# Reading the interface of a two-helix minibinder

The starting design is a 66-residue minibinder whose two helices, joined by a loop, both lie against a DUF2203 domain-containing protein from Planctomycetia. All structures and binding effects here are computed predictions, and experiments might show otherwise.

Target sequence: MLPLVRSIATDIAEVFRNVTGRRTDLHRLFRKGTTLSSGPLYDDELAESRADLQEEYEKIWRYRAELESLGVFLRQTEEGGIEFPTIVNGREAFFSWRTGEKTVQFWRFADMPYSTRRSELPTAE

Starting binder: SKELESLKRQKENAKNSRRKLVKAFAKRNKSPKAIAELKELLSGPIPILDRAIKRVEKQLAKEAAH

Folding the sequences together gives this model.
Amino acid sequence: MLPLVRSIATDIAEVFRNVTGRRTDLHRLFRKGTTLSSGPLYDDELAESRADLQEEYEKIWRYRAELESLGVFLRQTEEGGIEFPTIVNGREAFFSWRTGEKTVQFWRFADMPYSTRRSELPTAE
Amino acid sequence: SKELESLKRQKENAKNSRRKLVKAFAKRNKSPKAIAELKELLSGPIPILDRAIKRVEKQLAKEAAH
């Protein structure tokens, strides 16, 4: 039996990766479309296709922006991660989760790089 | 104590973040299973901080008994 061990945070991190990938794909599609079409009649159909893609792209970006406005920061690693805010002894910090961890168990100060080794909860001292 | 107040604030911040994120997620995903999984994931700090708070409170009570 293969248990479905997927965290919702992994899904959120995948949304961020998908938004980044679609942005690259949109730029790539725009340049190919311009190369394939040089006629004015074709421009209206191409513009409608690009508007549809732009609308979808904006929906994905709004979802990411909503998450970030709530303090969910999607961190790009090979497996992905999320962080959300707290205060430790008057200093800005994040609770920190990476794919593969069962629950949120780590934290770091906000002024330390994401790559810095995280501390286990509870906060020391 | 400053340590105790810091731990209590961290617990409240974790609870507030959980509430906000679950609410935003539930607008887009109506699966009760997915919502429960997110709640459990985001709840990780709360029992850990509770234990730390109780440990500090016990220590302070021992010191006050003198």

Along the binder's first helix, Ser6, Gln10 and Asn13 form hydrogen bonds with target Asn89, Thr123 and Thr86 respectively, while Ala14 rests on target Phe95 and Leu21 on target Leu70 and Val72. Arg28, in the binder's loop, makes a salt bridge with target Glu66. The second helix presents a nonpolar face made of Leu38, Leu41, Leu42, Pro45, Ile48, Leu49 and Ala52.

Each round alters the parent sequence, meaning the best design so far, and is compared with it. Changes carry forward only when the round improves on that parent.

## The two helices

What happens when E3D, L7V and L21R are made together in the first helix?

Predicted binding is much weaker, and the binder has no reliable placement. Binder Glu3 and Leu7 contribute little contact in the parent sequence, whereas Leu21 lies against target Leu70 and Val72. Putting a charge on that nonpolar patch is the likeliest problem, though the three changes are not separated.

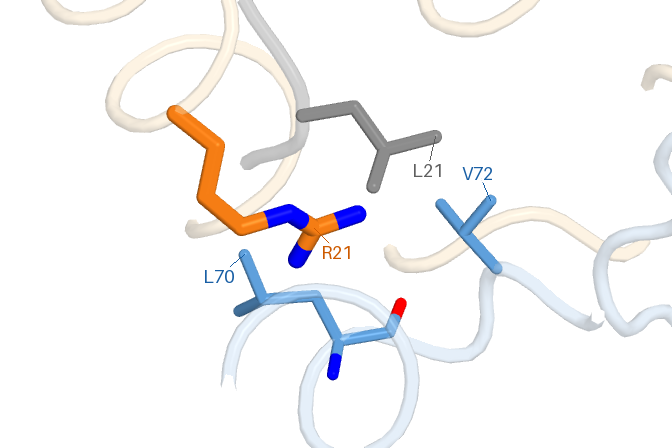
L21R overlaid on the parent's pose near target Leu70 and Val72, with the old side chain gray, the new one orange and target residues blue. The close-ups each come from a single predicted structure, whose polar contacts are dashed; the text follows the consensus of the predictions, so the two can differ.

How does the design respond to L38F in the second helix?

This change is predicted to be very harmful. Binder Leu38 nestles against target Ile8, but phenylalanine finds no lasting partner. Binder Asn13 also loses its hydrogen bond to target Thr86, and binder Leu49 leaves target Phe95, suggesting that the bulkier ring disturbs the seating of both helices.

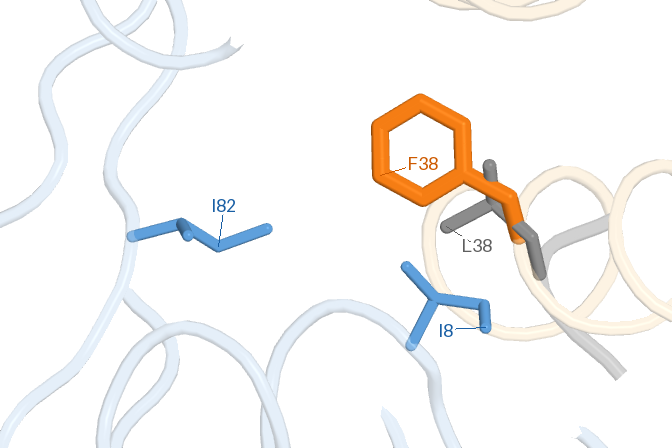
L38F, shown with target Ile8 and Ile82.

What does E3Q do near the beginning of the first helix?

It is predicted to be harmless, with no clear gain, and is not kept. Binder Glu3 has no consistent target contact, and glutamine only grazes target Glu125. Simply removing the negative charge seems to accomplish little.

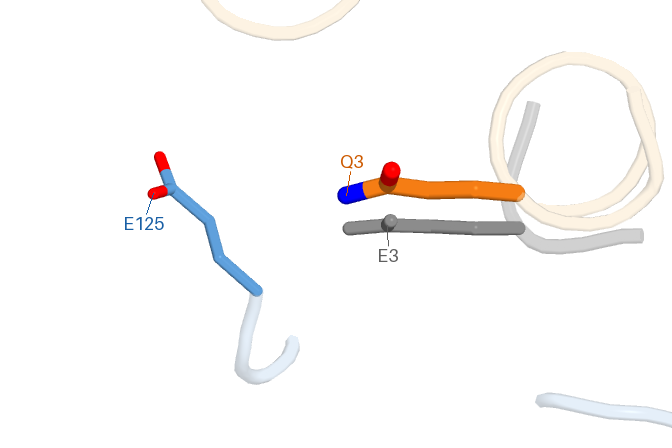
E3Q beside target Glu125.

What follows from E40M in the second helix?

Predicted binding is weaker. Both glutamate and methionine merely brush target Thr103, and binder Ala24 even gains a contact with target Leu70. The contacts do not explain the decline.

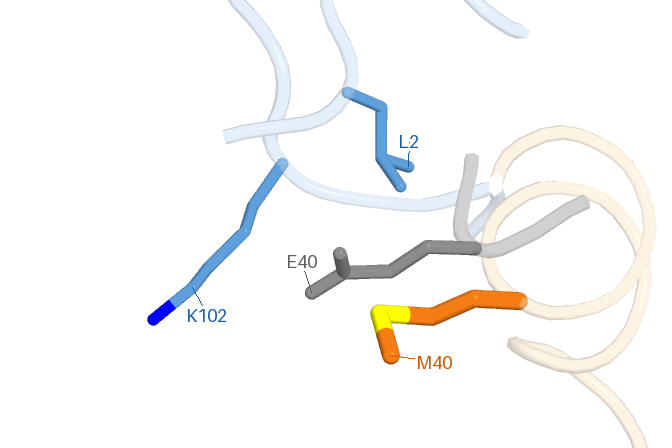
E40M, shown with target Leu2 and Lys102.

How does S6R fare in the first helix?

It makes predicted binding much weaker, leaving the binder's position uncertain. Binder Ser6 hydrogen bonds to both the backbone and side chain of target Asn89. A long, charged arginine may be hard to accommodate beside this target loop.

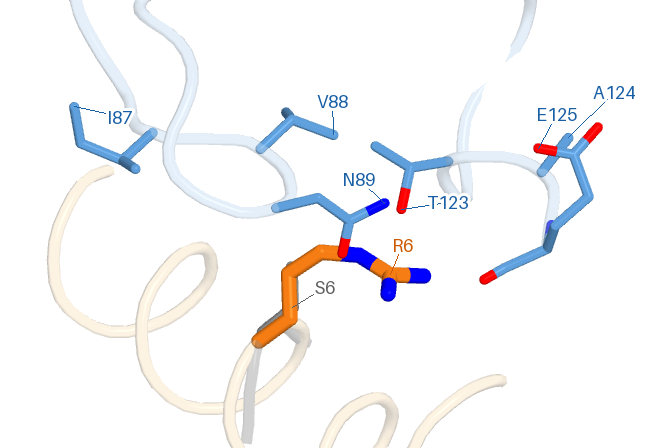
S6R overlaid on the parent's pose, with target Ile87, Val88, Asn89 and Thr123.

## The connecting loop and its flanking helices

What is the effect of R28K in the binder's loop?

The change is predicted to be strongly harmful, and no dependable complex emerges. Binder Arg28 lies against target Tyr63 while pairing with target Glu66. Lysine keeps the charge but lacks arginine's flat guanidinium group, so shape and hydrogen bonding geometry probably matter here.

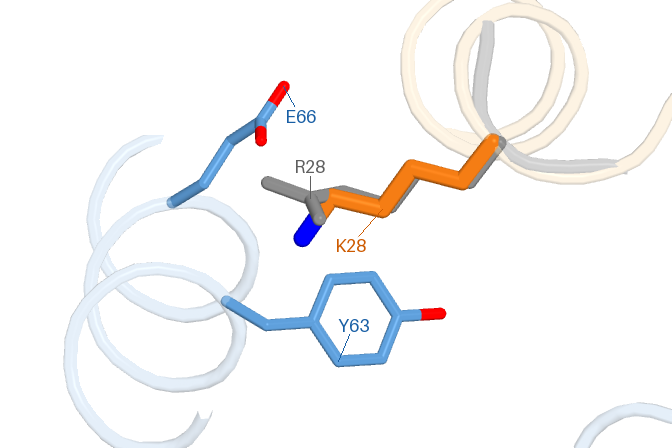
R28K overlaid on the parent's pose, with target Tyr63 and Glu66.

What comes of combining A14L in the first helix with A34P and L41F in the second?

Binding is predicted to be far weaker, with no trustworthy arrangement to inspect. In the parent sequence, Ala14 meets target Phe95, Ala34 skims target Ile8, and Leu41 fits against target Ala9, Trp97 and Thr103. The larger side chains could crowd these sites and proline could distort the helix, but the blame cannot be assigned.

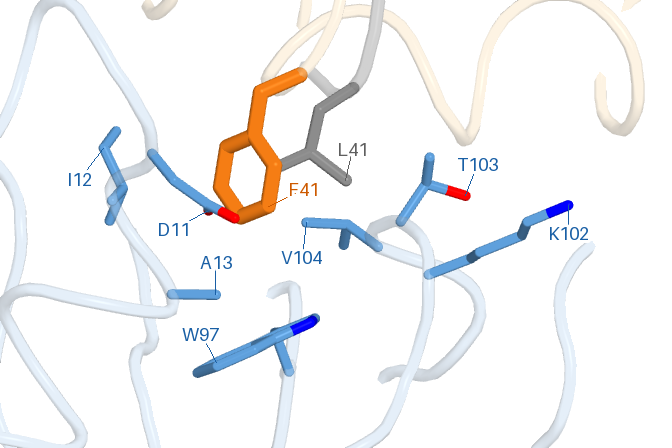
L41F among target residues including Ile12, Trp97, Thr103 and Val104.

## The first helix

How does E3R compare with the parent sequence?

Predicted binding is stronger, and E3R carries forward. Where glutamate has no stable partner, binder Arg3 reaches target Glu125. The gain comes despite binder Ser6 losing its hydrogen bonds to target Asn89 and binder Gln10 its packing against target Thr123. Since glutamine makes no difference, arginine's reach, perhaps aided by its charge, is a plausible reason.

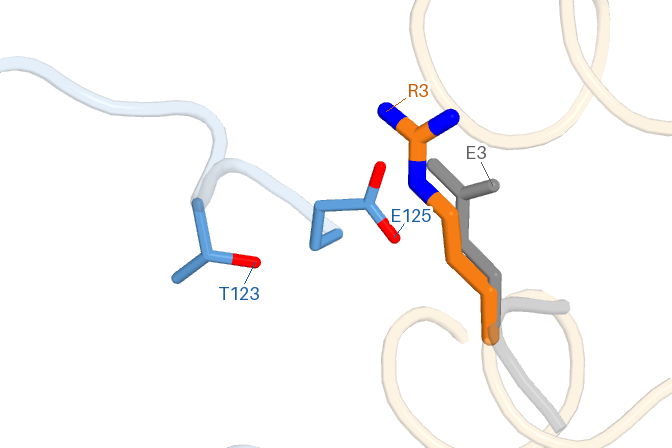
E3R with target Thr123 and Glu125.

What does A14T do partway along this helix?

It is predicted to be very harmful, and the binder cannot be placed with confidence. Binder Ala14 sets just a methyl group against target Phe95. Threonine adds a branch and a hydroxyl and is less suited to helices. A shortage of room would fit both this result and the round containing A14L.

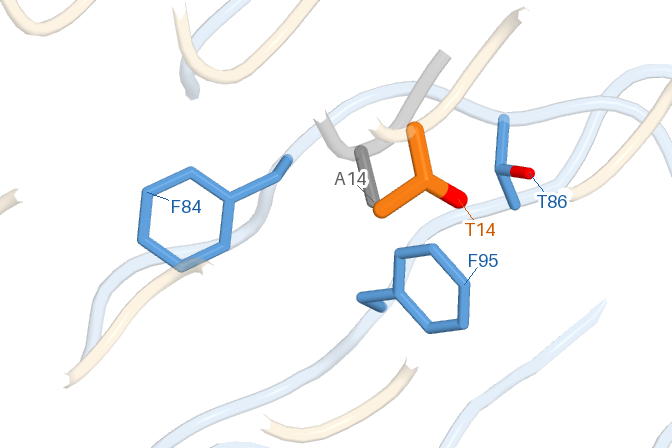
A14T with target Phe84, Thr86 and Phe95.

Farther along the helix, what is the result of L21F?

The change is predicted to be helpful and joins E3R in the parent sequence. Binder Leu21 contacts target Val72 at this stage, while phenylalanine spans target Leu67, Val72 and Ile82. The broad ring appears to cover this hydrophobic patch more fully.

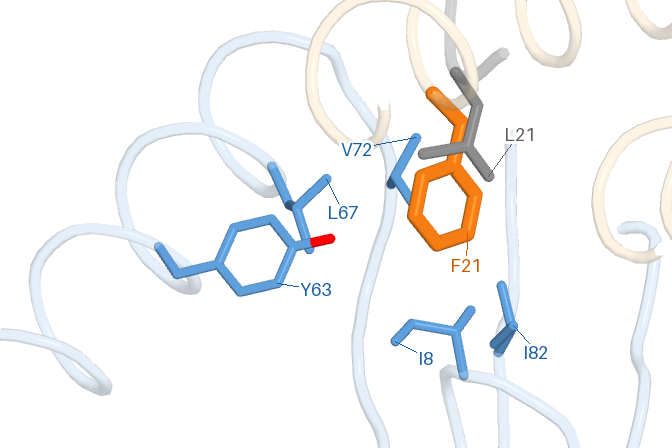
L21F among target residues including Leu67, Val72 and Ile82.

## The center and margins of the interface

What happens with K30L in the loop plus E37D and Q59R in the second helix?

Predicted binding is much weaker. Binder positions 30 and 59 have no persistent target contact before or after, and shortening Glu37 removes a faint touch on target Arg6. Elsewhere, binder Arg3 loses a hydrogen bond to target Thr123, and binder Phe25 parts from target Ile8. The harm may be indirect, as the local contacts hardly account for it.

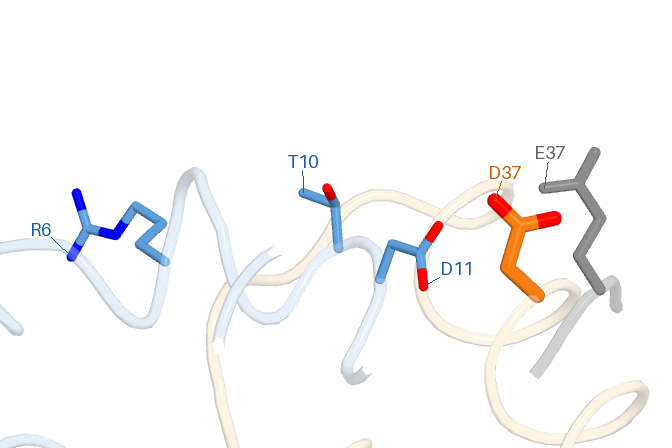
E37D with target Arg6, Thr10 and Asp11.

How do Q10H and S17W in the first helix fare with L41M in the second?

Together they are predicted to be highly harmful, leaving no credible bound position. In the parent sequence, Gln10 hydrogen bonds to target Thr123, Ser17 sits against target Phe84, and Leu41 meets target Trp97 and Thr103. Replacing a small serine with tryptophan could well cause a clash, although either other change may contribute.

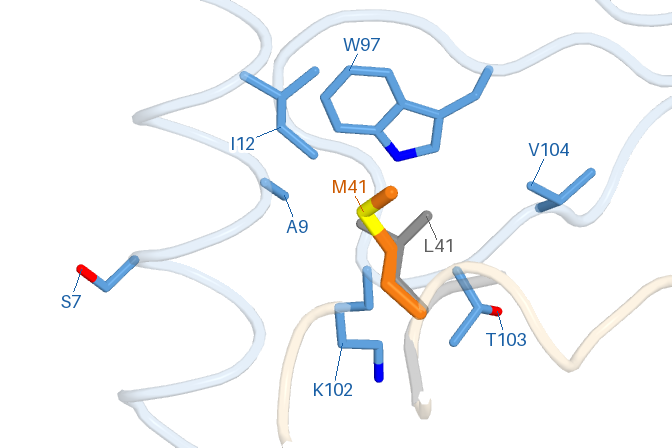
L41M among target residues including Ala9, Trp97, Thr103 and Val104.

What about K20D and F21R in the first helix, together with P45M in the second?

Modelled binding is far weaker, and how the chains meet is unclear. Binder Lys20 only grazes target Leu70, but Phe21 covers its hydrophobic patch and Pro45 tucks against target Phe95, Val104 and Leu121. Both rounds with arginine at position 21 fare badly, consistent with a nonpolar preference, though neither isolates it.

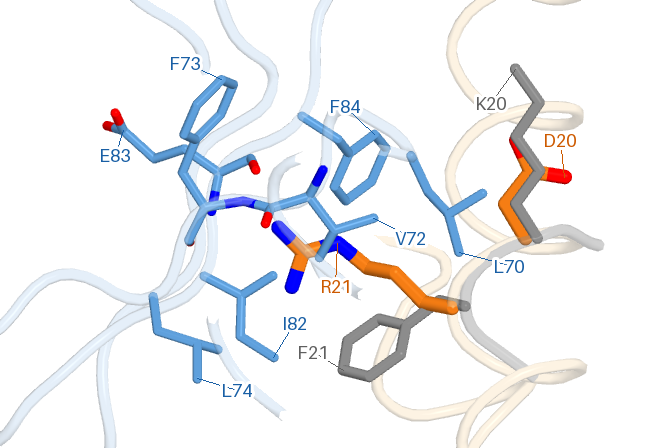
F21R and K20D overlaid on the parent's pose, with target Leu70, Val72, Ile82 and Phe84.

Where does Q10H lead when joined by the second-helix changes E40A and A52K?

The combination is predicted to be very harmful and yields no reliable complex. It replaces binder Gln10, a hydrogen bonding partner of target Thr123, and puts a long, charged side chain where binder Ala52 meets target Pro122. Binder Glu40 has only marginal contact. Q10H now appears in two poor variants, making it suspect without establishing it as the cause.

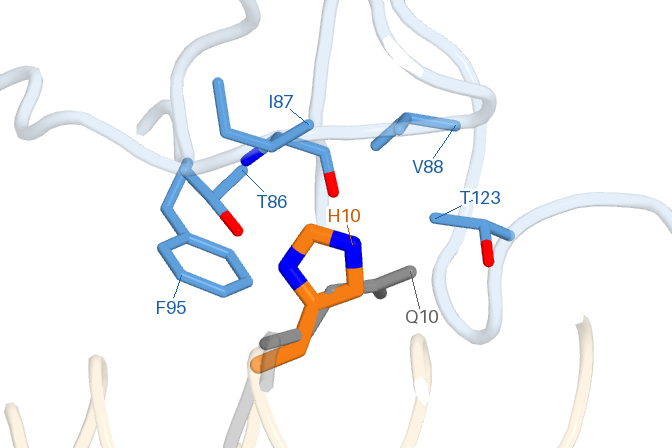
Q10H overlaid on the parent's pose, with target Thr86, Val88, Phe95 and Thr123.

## The target's strands and neighboring loops

What do S6M and N13T in the first helix do alongside K30L in the loop?

Predicted binding is stronger, and all three enter the parent sequence. Binder Ser6 by now only brushes target Ile87 and Asn89, whereas methionine lies against target Val88 and Thr123. Binder Thr13 retains asparagine's hydrogen bond to target Thr86 and adds one to the backbone of target Pro85. Binder Leu30, unlike lysine, engages target Tyr63.

The binder also shifts: its Gln10 gains a hydrogen bond to target Thr86, while its Phe21 leaves target Val72 and Ile82. The new contacts seem to outweigh the losses, but no single change can take the credit.

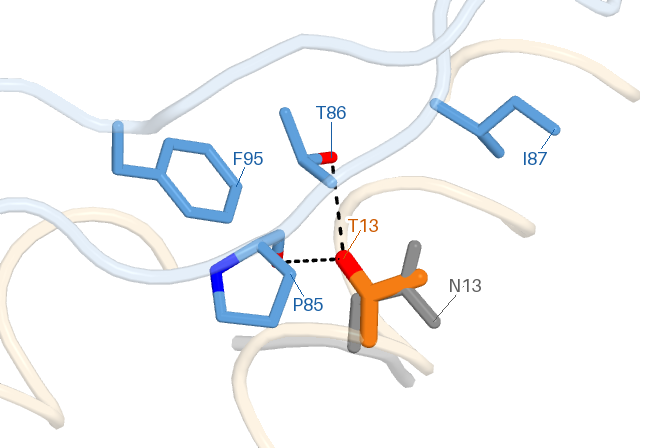
N13T with target Pro85, Thr86, Ile87 and Phe95.

How does the first helix take Q10R?

Predicted binding becomes much weaker, with no convincing placement. Binder Gln10 now bridges target Thr86 and Thr123 through hydrogen bonds while resting on target Val88 and Phe95. Arginine is longer and lacks glutamine's acceptor oxygen. A need for the neutral amide's particular fit would also agree with the histidine rounds.

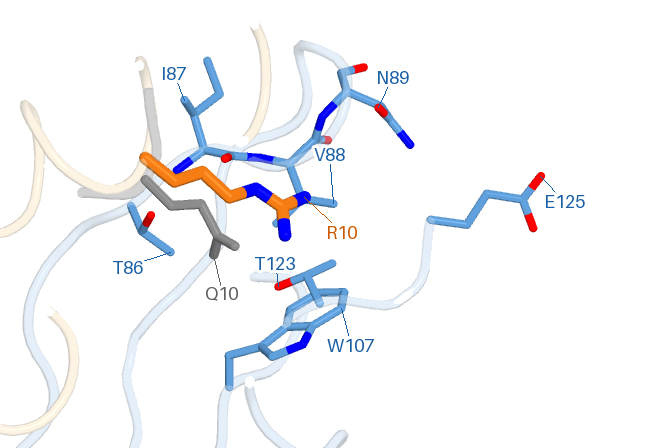
Q10R overlaid on the parent's pose, with target Thr86, Val88, Trp107 and Thr123.

What is the combined effect of R3M, M6T and R9M, early in the same helix?

They are predicted to be harmless but bring no clear benefit, so the parent sequence stays. Binder Met3 loses arginine's hydrogen bond to the backbone of target Thr123, and binder Gln10 loses its bond to target Thr86. Binder Thr6 preserves the packing and adds a hydrogen bond to target Asn89, while Met9 touches target Ile87 as Arg9 does. Gains and losses may cancel.

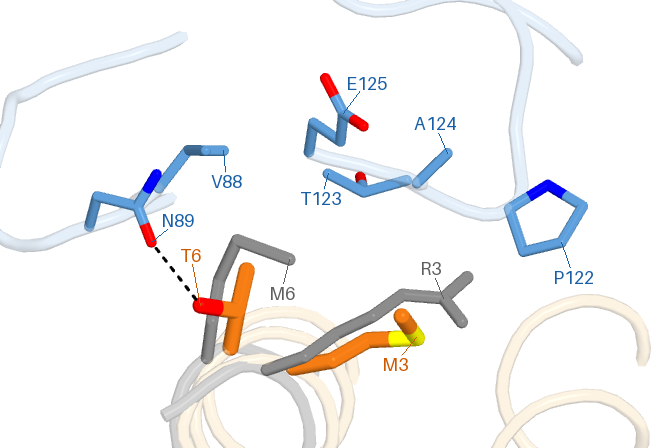
M6T and R3M among target residues including Val88, Asn89, Thr123 and Ala124.

What happens when F21Y adds a hydroxyl to this first-helix ring?

The change is predicted to be very harmful. Binder Phe21 rests on target Leu67, whereas tyrosine moves to target Leu70, Gly71 and Val72 and hydrogen bonds to the Gly71 backbone. The binder shifts, costing its Gln10 the bond to target Thr86, its Phe25 the contact with target Glu66, and its Leu30 the contact with target Tyr63. Satisfying the hydroxyl may pull the wider interface out of line.

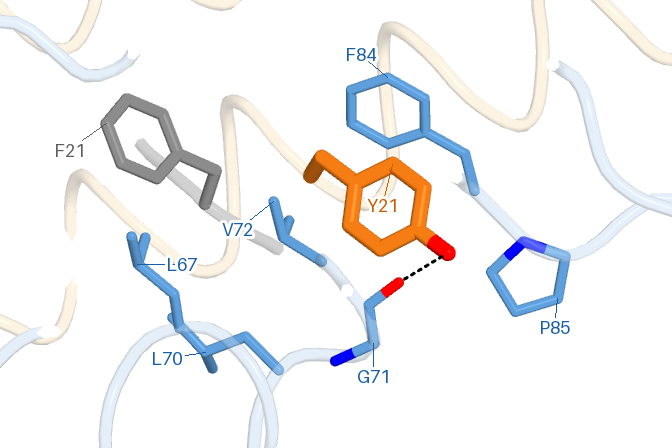
F21Y among target residues including Leu67, Leu70, Gly71 and Val72.

How does L49H play out in the second helix?

Binding is predicted to be far weaker. Binder Leu49 contacts target Phe95 and Pro122, while histidine gives up Phe95 and forms hydrogen bonds with target Thr123. The binder moves, and despite some fresh contacts, its Arg3 and Met6 lose their hold on target Thr123, with Met6 also leaving target Val88. The new polar bonds apparently cannot replace the original nonpolar fit.

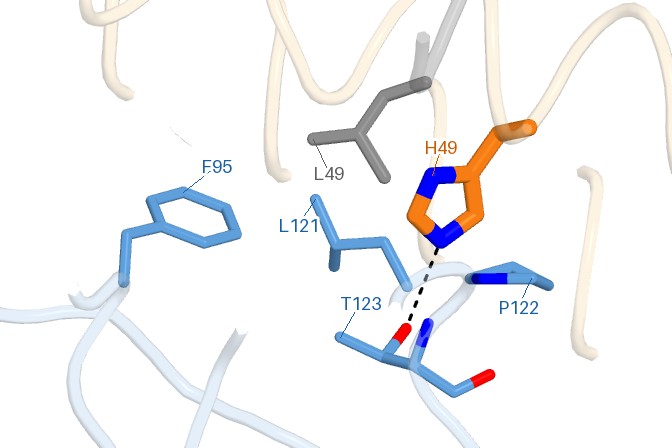
L49H with target Phe95, Leu121, Pro122 and Thr123.

## The whole interface

The best design carries E3R, S6M, N13T, L21F and K30L. Its predicted binding is much stronger than the starting design's, and its interface is modelled with confidence.

Final binder: SKRLEMLKRQKETAKNSRRKFVKAFAKRNLSPKAIAELKELLSGPIPILDRAIKRVEKQLAKEAAH

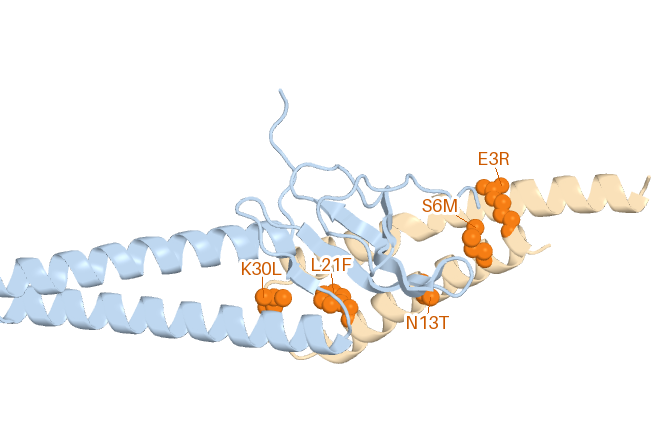
The whole final complex, with the target pale blue, the binder pale orange and side chains that differ from the start as orange spheres.

The predictions favor a broad nonpolar face with closely matched side chains. Binder Phe21, Phe25 and Leu38 gather around target Leu67, binder Leu41 and Leu42 meet target Trp97 and Phe84 respectively, and binder Ala14, Pro45 and Leu49 share target Phe95. Single changes support a small residue at binder position 14, a nonpolar ring at 21, and leucine at 38 and 49.

Among the polar contacts, the predictions favor glutamine at binder position 10, between target Thr86 and Thr123, and arginine at 28, facing target Glu66. Binder Met6, Thr13 and Leu30 are supported as a group. Arginine is preferred to glutamate at position 3, although that end of the helix tolerates some variety.

The predictions argue against extra bulk at binder positions 14 and 38, arginine at 6 or 10, lysine at 28, methionine at 40, and polar groups at 21 or 49. On this target, a new hydrogen bond appears to be a poor trade when it displaces the packing around it.